The site on this bacterial cupin domain-containing protein posed a mixed chemical problem. It ran along the N-terminal strands and loops, where backbone groups able to hydrogen-bond lay among both nonpolar and charged side chains, and a nanobody had to accommodate them all. The structures and binding effects described here, however plausible, were computed and never measured.

Target sequence: MIIDFKKMEATTVPNFKGGEGEYVVKTYLDEQNRIMQGLLPPGASIGMHMHEKNSETYYIISGTGHVVMDDGTEEDFTVGEMHYCPMGHGHTLINRTDSDLVFLGIVSEHHD

Starting nanobody: QVQLQESGGGLVQAGGSLRLSCTTSGFTLGTIPDSWFRQAPGEEREFVGAIFWDGDVTDYADSVKGRFTISRDNAKNTFYLQMNSLKTEDTAVYYCAKQAQVLEDGVVYSKTYWGQGTQVTVSS

A model of the two together, with the target as the first chain:
């Protein structure tokens, strides 16, 4: 099975998870995973959210992302780097730059 | 075998309320998003509102904000449009829509499926 984001319709989500601006996303979803190609315009963000029974990774395709974790830890990451939010933790994703932040996102479900 | 069916349309006086339902079947993957649109006579189809993924996020056209509410009942495979404080300019055919994932020749893409529409008429 091939996921072809070029053949997917984008969804624009305002203030996603209480963040700023608009999140533009193409999503494949099944019982095990949410696989996304995401875009955050300059100044936009995904707000703080908890991963209680899943985990999330972001891989940067273009731009630089800023993360604030639920414990207050902050980090930047850029093209070719991956941010990992383990189960039991919360995180953000913030574009505080002047260019679009484009990334691959994967939410993995941890079913019993 | 994907189907969407609107119901609950009708004639209502201005200031009144109406609840539309969209019953769905044949969808095998999750929904991204569930949406309502409307088309008045001689007009283009316009966005009314949407409810995304887990129901945490909603978006509405400015013309309906504060008056219309979208909700979902996953157990019934149904989503709703609650319309309050109706105005004559809300008169239209209302369509529900679902964006669904399609697997074709080993490749996944997305497609929007539309209901047949239900007439809402708001009289003065």
């Amino acid at each position: 099975m091939i996921i072809d984001f070029k053949k997917m319709e984008a969804t624009t989500v305002p203030n996603f998870k209480g963040g700023e601006g608009e999140y533009v996303v193409k999503t494949y979803l099944d019982e095990q995973n949410r696989i996304m190609q995401g875009l955050l315009p300059p100044g936009a963000s995904i707000g703080m959210h908890m991963h209680e029974k899943n985990s999330e990774t972001y891989y940067i395709i273009s731009g630089t992302g800023h993360v604030v974790m639920d414990d207050g830890t902050e980090e930047d990451f850029t093209v070719g780097e991956m941010h990992y939010c383990p189960m039991g933790h919360g995180h953000t994703l913030i574009n505080r730059t002047d260019s679009d932040l484009v990334f691959l996102g994967i939410v993995s479900e941890h079913h019993d | 075998q994907v189907q969407l069916q609107e119901s609950g349309g009708g004639l209502v006086q201005a200031g009144g309320s109406l609840r539309l339902s969209c019953t769905t079947s044949g969808f095998t993957l999750g929904t991204i998003p569930d949406s309502w649109f409307r088309q008045a006579p001689g007009e283009e189809r316009e966005f009314v509102g949407a409810i995304f993924w887990d129901g945490d996020v909603t978006d509405y056209a400015d013309s309906v904000k504060g008056r219309f509410t979208i909700s979902r009942d996953n157990a019934k495979n149904t989503f709703y449009l609650q319309m309050n404080s109706l105005k004559t300019e809300d008169t239209a055919v209302y369509y529900c829509a679902k964006q669904a994932q399609v697997l074709e020749d080993g490749v996944v893409y997305s497609k929007t499926y539309w209901g047949q529409g239900t007439q809402v008429t708001v009289s003065s």

Numbering is sequential along each chain, with no antibody scheme. Initially, the binder's CDR3 lay along the target's N-terminal stretch and against Tyr28 and Leu29, CDR2 covered the target from Thr11 to Lys17, and CDR1 touched target Thr11 and Thr27.

## Round 1: positions 54 and 106

With Asp54Trp/Gly106Phe, predicted binding suffered. CDR2's Asp54 had formed a salt bridge with target Lys17, and CDR3's Gly106 had paired backbones with target Ile2. The variant had no reliable pose, so neither bulky replacement could be singled out.

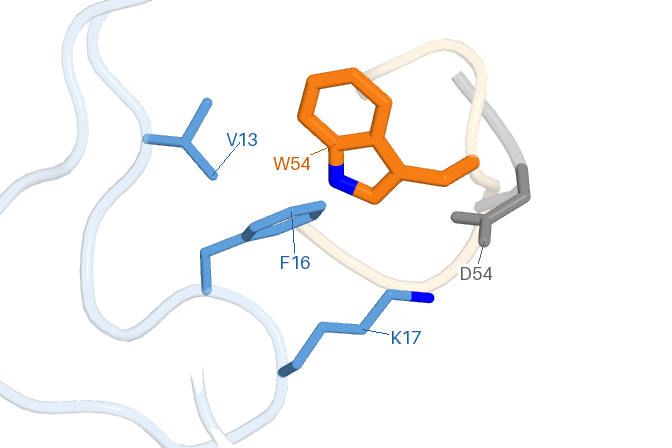
Asp54Trp, with the old side chain gray, the new one orange, and target Val13, Phe16 and Lys17 blue. Dashes in these pictures mark polar contacts in a single prediction; some don't hold up in repeat predictions, and the text doesn't count them.

## Round 2: position 54

Asp54Thr, it seemed, left predicted affinity lower. Threonine cannot supply the negative charge that had paired with target Lys17, a plausible cause, although the variant's placement was uncertain.

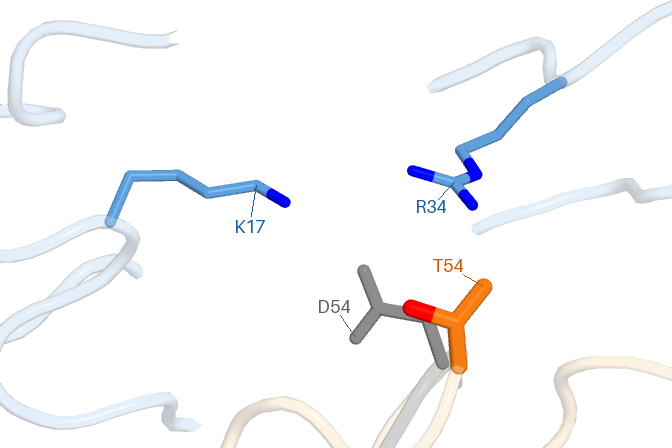
Asp54Thr laid onto the earlier design's pose, near target Lys17 and Arg34.

## Round 3: positions 99 and 108

With Gln99Asn/Val108Tyr in place, the binder was predicted to underperform the working design. In CDR3, Gln99 had hydrogen-bonded to target Glu9, while Val108 lay against target Met1, Met8 and Tyr28 and paired backbones with Ile2. No dependable structure showed whether shortening one or enlarging the other mattered more.

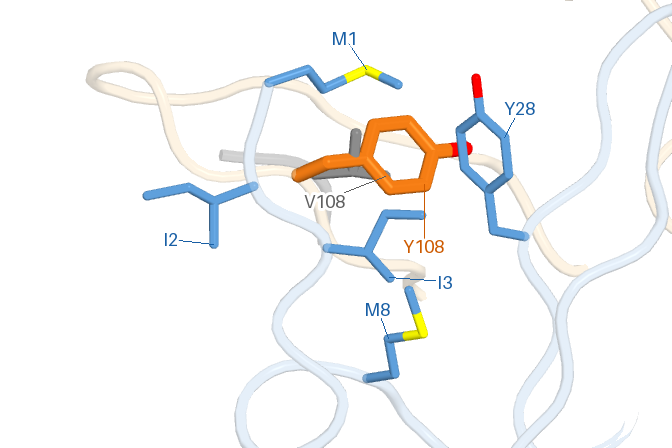
Val108Tyr among target Met1, Ile2, Met8 and Tyr28.

## Round 4: position 101

For Gln101Tyr, the computed consequence was weaker binding. This CDR3 glutamine had rested on target Tyr28 and Leu29 and hydrogen-bonded to the latter's backbone. A rigid ring may have fitted poorly there, but no trustworthy pose emerged.

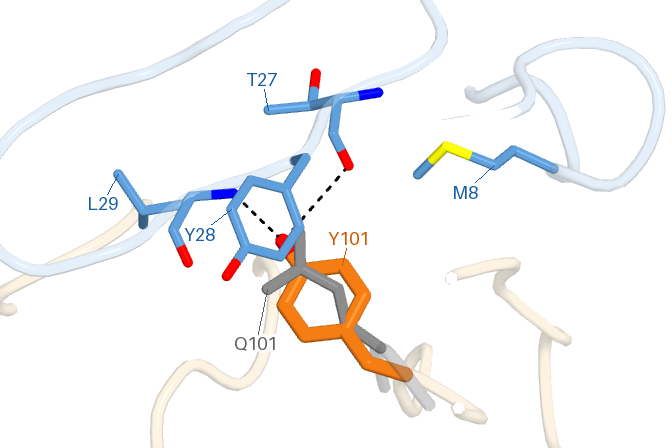
Gln101Tyr beside target Tyr28 and Leu29.

## Round 5: positions 32 and 99

When Ile32Lys/Gln99Arg was introduced, predicted binding declined sharply. CDR1's Ile32 had leaned on target Thr27, and Gln99 had bonded to target Glu9. Arginine might seem a natural partner for glutamate, but this more positive variant could not be placed with confidence, leaving the cause open.

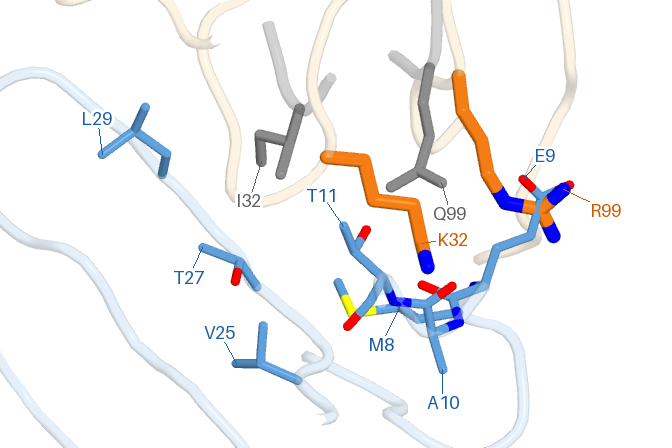
Ile32Lys/Gln99Arg laid onto the earlier design's pose, near target Glu9, Thr11 and Thr27.

## Round 6: positions 52 and 59

As for Phe52Trp/Asp59Gly, modelled binding was essentially unaffected. In CDR2, tryptophan kept phenylalanine's contacts with target Thr11 and Val13 and added Phe16 and Val25. Glycine only grazed target Pro14, where aspartate had packed, while binder Lys65 gained a hydrogen bond to target Asn15. Gains and losses may have cancelled, and the starting sequence remained the working design.

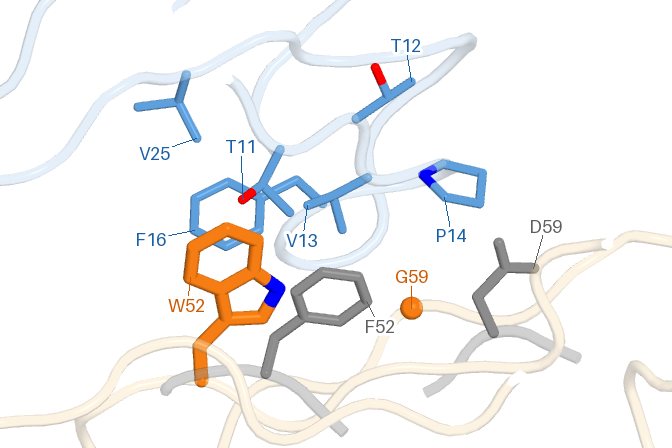
Phe52Trp/Asp59Gly with target Thr11, Val13, Pro14, Phe16 and Val25.

## Round 7: position 59

Asp59Phe appeared to leave computed affinity higher. Aspartate had met only target Pro14, whereas the ring covered Val13 too, and this nonpolar patch probably suited it better than a carboxylate. Although binder Trp53 lost contact with target Phe16, and Val108 with target Met8, Phe59 entered the working design.

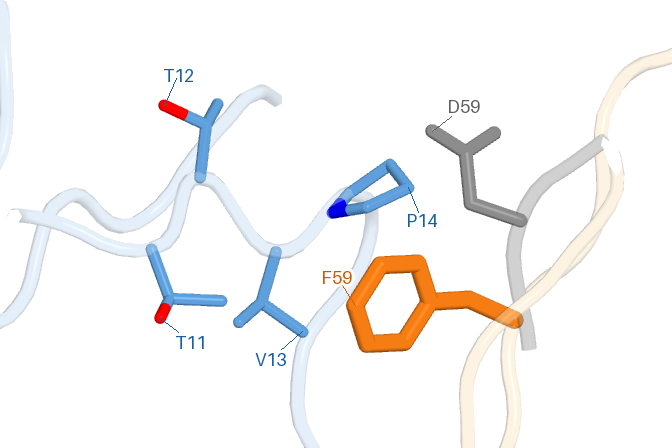
Asp59Phe beside target Val13 and Pro14.

## Round 8: positions 109 and 110

Carrying Tyr109Arg/Ser110Ala, the binder was predicted to fall far short of the working design. In CDR3, Tyr109 had lain against target Lys7, while Ser110 touched target Met8 and bonded to the backbone at Lys7 and Glu9. Arginine beside lysine risks repulsion, and alanine lacks a hydroxyl, but without a credible pose both explanations remained conjecture.

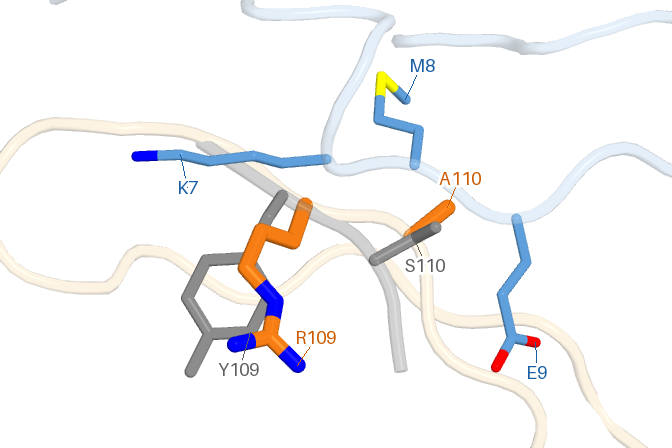
Tyr109Arg/Ser110Ala along target Lys7, Met8 and Glu9.

## Round 9: positions 31 and 52

For Thr31Tyr/Phe52Tyr, the prediction was weaker binding. CDR1's new tyrosine settled on target Leu29, which threonine had only brushed. Phe52 by now contacted target Thr11, Val13 and Phe16, and Tyr52 lost Thr11. Its hydroxyl may have been unwelcome, though either replacement could have been responsible.

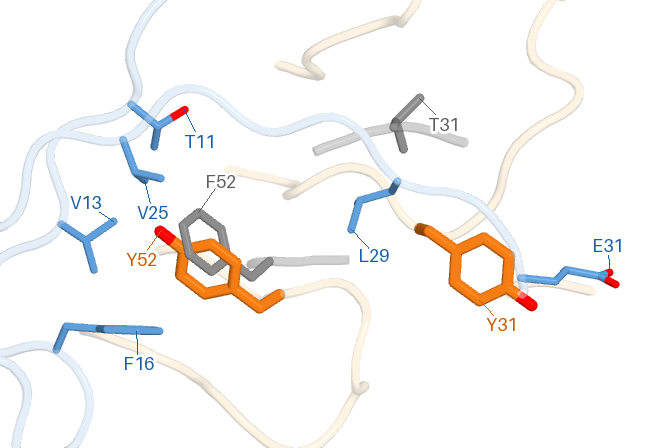
Thr31Tyr/Phe52Tyr with target Thr11, Val13, Phe16 and Leu29.

## Round 10: positions 52 and 108

When Phe52Met/Val108Tyr was introduced, modelled binding declined. Methionine gave up target Phe16. Tyr108 added packing against target Ile3 and a backbone bond to Asp4, but binder Leu103 left target Met1, and Ser110 lost its backbone pairing with target Lys7. The larger ring may have displaced its CDR3 neighbours.

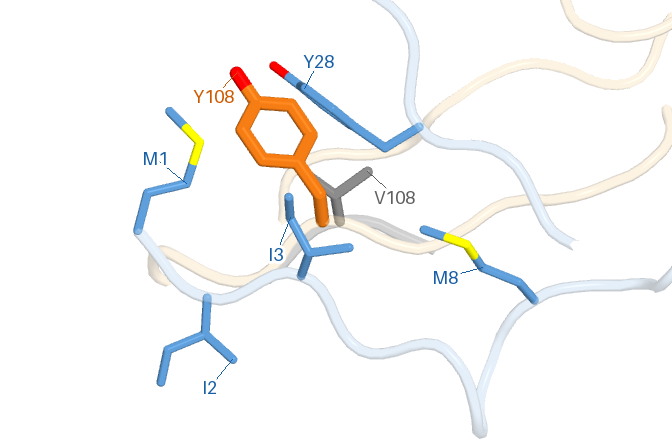
Val108Tyr among target Met1, Ile2, Ile3 and Tyr28.

## Round 11: position 52

With Phe52Asn, predicted binding suffered. The ring's packing against target Thr11, Val13 and Phe16 dwindled to a glancing touch on Phe16, and new contacts elsewhere did not compensate. A small polar amide was presumably a poor match for this largely nonpolar surface.

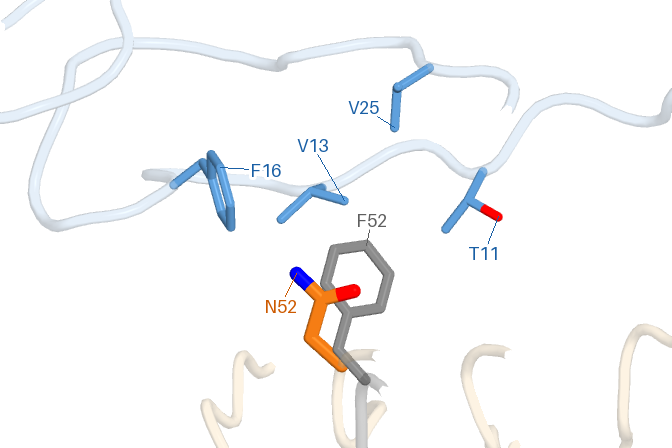
Phe52Asn facing target Thr11, Val13 and Phe16.

## Round 12: positions 52 and 106

Phe52Leu/Gly106Asp seemed to leave predicted affinity higher. Leucine retained only target Val13 but stayed nonpolar. Asp106 preserved the backbone pairing with target Ile2 while packing against Met1 and bonding to its backbone, perhaps favoured by the positive amino terminus. Binder Val108 also gained backbone pairing with target Asp4. Both replacements were carried forward, their separate shares unknown.

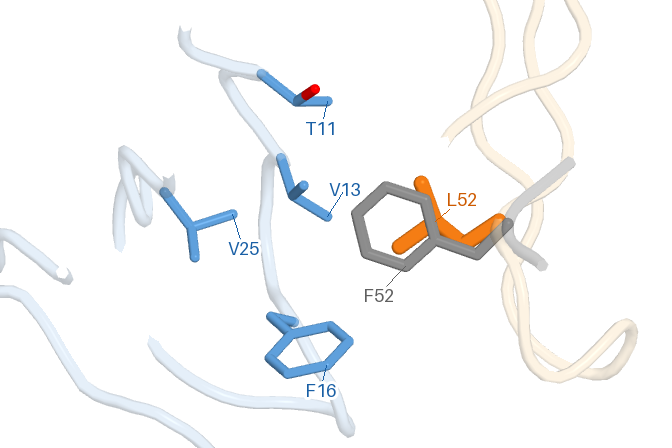
Phe52Leu facing target Thr11, Val13 and Phe16.

## Round 13: positions 108 and 112

With Val108Trp/Thr112Glu in place, the binder was expected to underperform the working design badly. Val108 had paired backbones with target Ile2 and Asp4, and CDR3's Thr112 had hydrogen-bonded to target Glu9. Crowding by tryptophan and repulsion between glutamates were both plausible, but the binding geometry was unresolved.

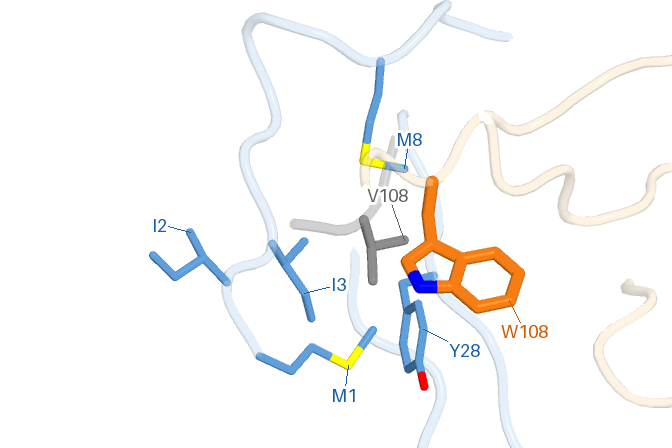
Val108Trp among target Met1, Ile2, Met8 and Tyr28.

## Round 14: positions 59 and 107

For Phe59Asp/Val107Thr, the computed result was much weaker binding. The ring covering target Val13 and Pro14 was removed, along with a CDR3 valine that had only skimmed target Ile2 and Asp4. Round 7 suggested that losing the ring contributed, but no firm pose clarified threonine's part.

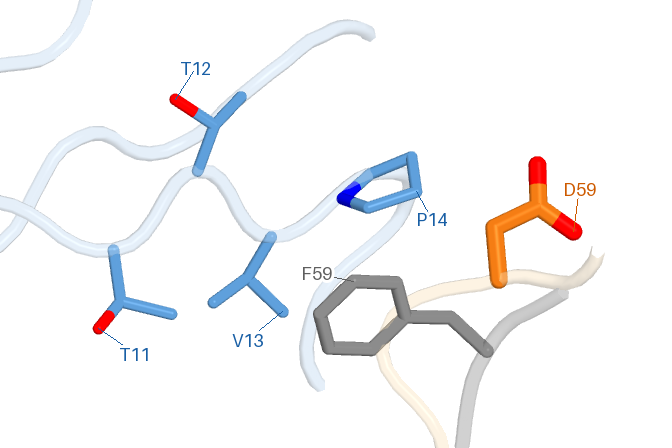
Phe59Asp beside target Val13 and Pro14.

## Round 15: positions 59 and 101

When Phe59Asp/Gln101Leu was introduced, predicted binding fell steeply. Aspartate kept target Pro14 but lost Val13, while leucine stayed against target Tyr28 and Leu29 without glutamine's hydrogen bond. Binder Trp53 and Val57 also lost target Leu29 and Phe16, respectively. A new salt bridge from binder Asp56 to target Lys17 was apparently insufficient compensation.

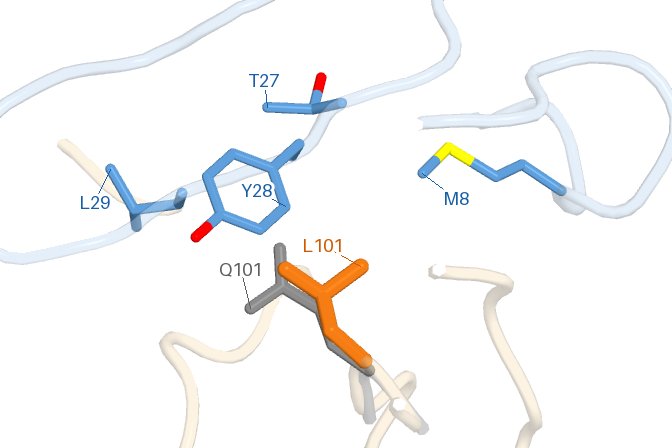
Gln101Leu beside target Tyr28 and Leu29.

## Round 16: positions 54 and 110

As for Asp54Met/Ser110Met, modelled binding suffered. Met54 forfeited the salt bridge to target Lys17 and scarcely reached Arg34. Met110 still touched target Met8 but lost serine's bonds to the target backbone at Lys7 and Glu9. These polar losses probably outweighed gains elsewhere, including a salt bridge from binder Asp56 to target Arg34.

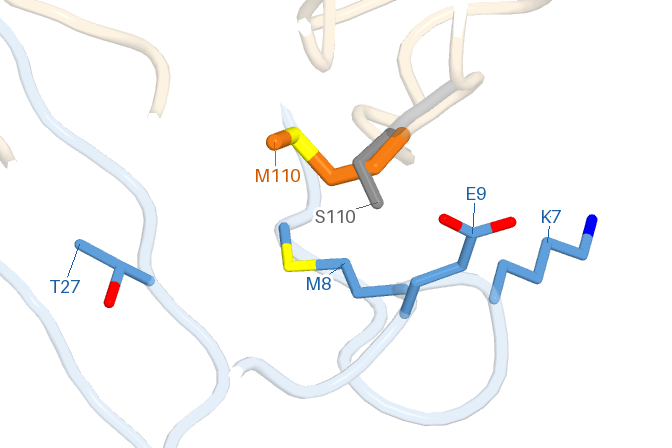
Ser110Met along target Lys7, Met8 and Glu9.

## Round 17: positions 59 and 106

Phe59Asp/Asp106Asn, it appeared, left computed affinity lower. Asparagine reproduced aspartate's contacts with target Met1 and Ile2, whereas Asp59 lost target Val13 and made only marginal contact with Pro14 and Asn15. That pointed to the missing ring, without excluding a role for the charge at binder position 106.

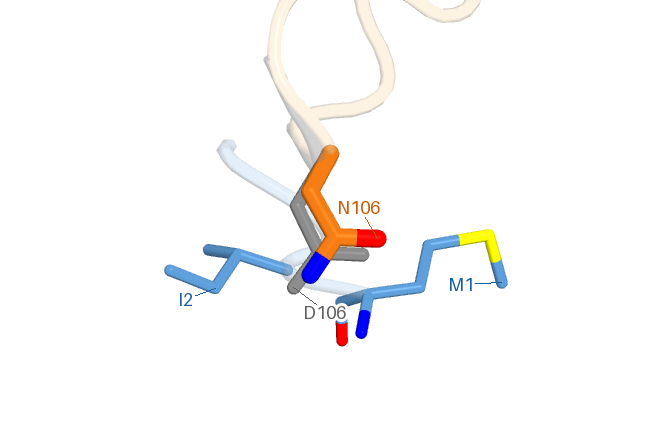
Asp106Asn beside target Met1 and Ile2.

## Round 18: positions 33 and 101

With Pro33Ala/Gln101Leu in place, the binder was predicted to outbind the working design by a wide margin, and both were kept. CDR1's Pro33 had hardly met target Thr11, and alanine made no persistent contact. Leucine held target Tyr28 but relinquished Leu29. Binder Gln99 gained a bond to the backbone of target Glu9, Val107 settled against target Asp4, and Ser110 lost its pairing with target Lys7.

These contacts did not explain so large a gain. Removing proline may have relaxed CDR1, but neither replacement was tested alone, and Leu101 had fared very differently alongside Asp59 in round 15.

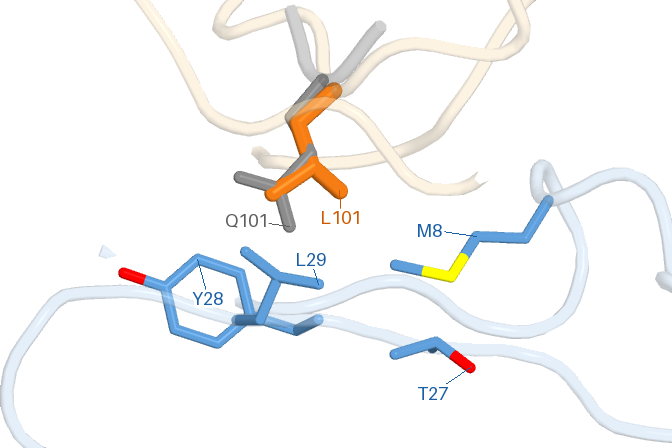
Gln101Leu with target Met8, Thr27, Tyr28 and Leu29.

## What the predictions favoured

The best design overall carried Pro33Ala/Phe52Leu/Asp59Phe/Gln101Leu/Gly106Asp. Its interface was confidently modelled, and its predicted binding was far better than at the start.

Final nanobody: QVQLQESGGGLVQAGGSLRLSCTTSGFTLGTIADSWFRQAPGEEREFVGAILWDGDVTFYADSVKGRFTISRDNAKNTFYLQMNSLKTEDTAVYYCAKQALVLEDDVVYSKTYWGQGTQVTVSS

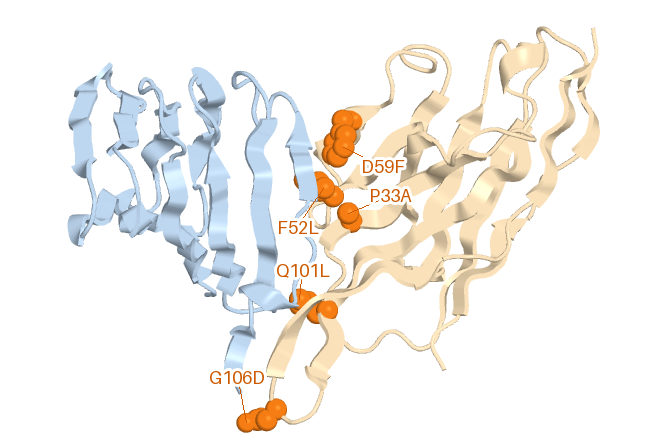
The final complex, with the target pale blue, the binder pale orange, and side chains differing from the start as orange spheres.

The predictions favoured a CDR3 that paired with the target's backbone at Ile2 and Asp4 through binder positions 106 and 108, with aspartate at 106 beside target Met1 and a compact valine at 108. Binder Gln99, Ser110 and Thr112 supplied hydrogen bonds around target Glu9, Tyr109 covered target Lys7, and Leu101, accompanied by Ala33, met target Tyr28. In CDR2, they favoured nonpolar cover for target Val13 and Pro14, with a hydrophobic residue at 52 and phenylalanine at 59, the only replacement shown to help on its own.

They disfavoured asparagine at binder position 52, aspartate at 59, tyrosine at 101 and loss of Asp54, although its salt bridge was not among the final contacts. Large aromatics at 108, nonpolar replacements at 110, and new charges at 32, 99, 109 or 112 also looked best avoided, though that evidence came only from paired replacements.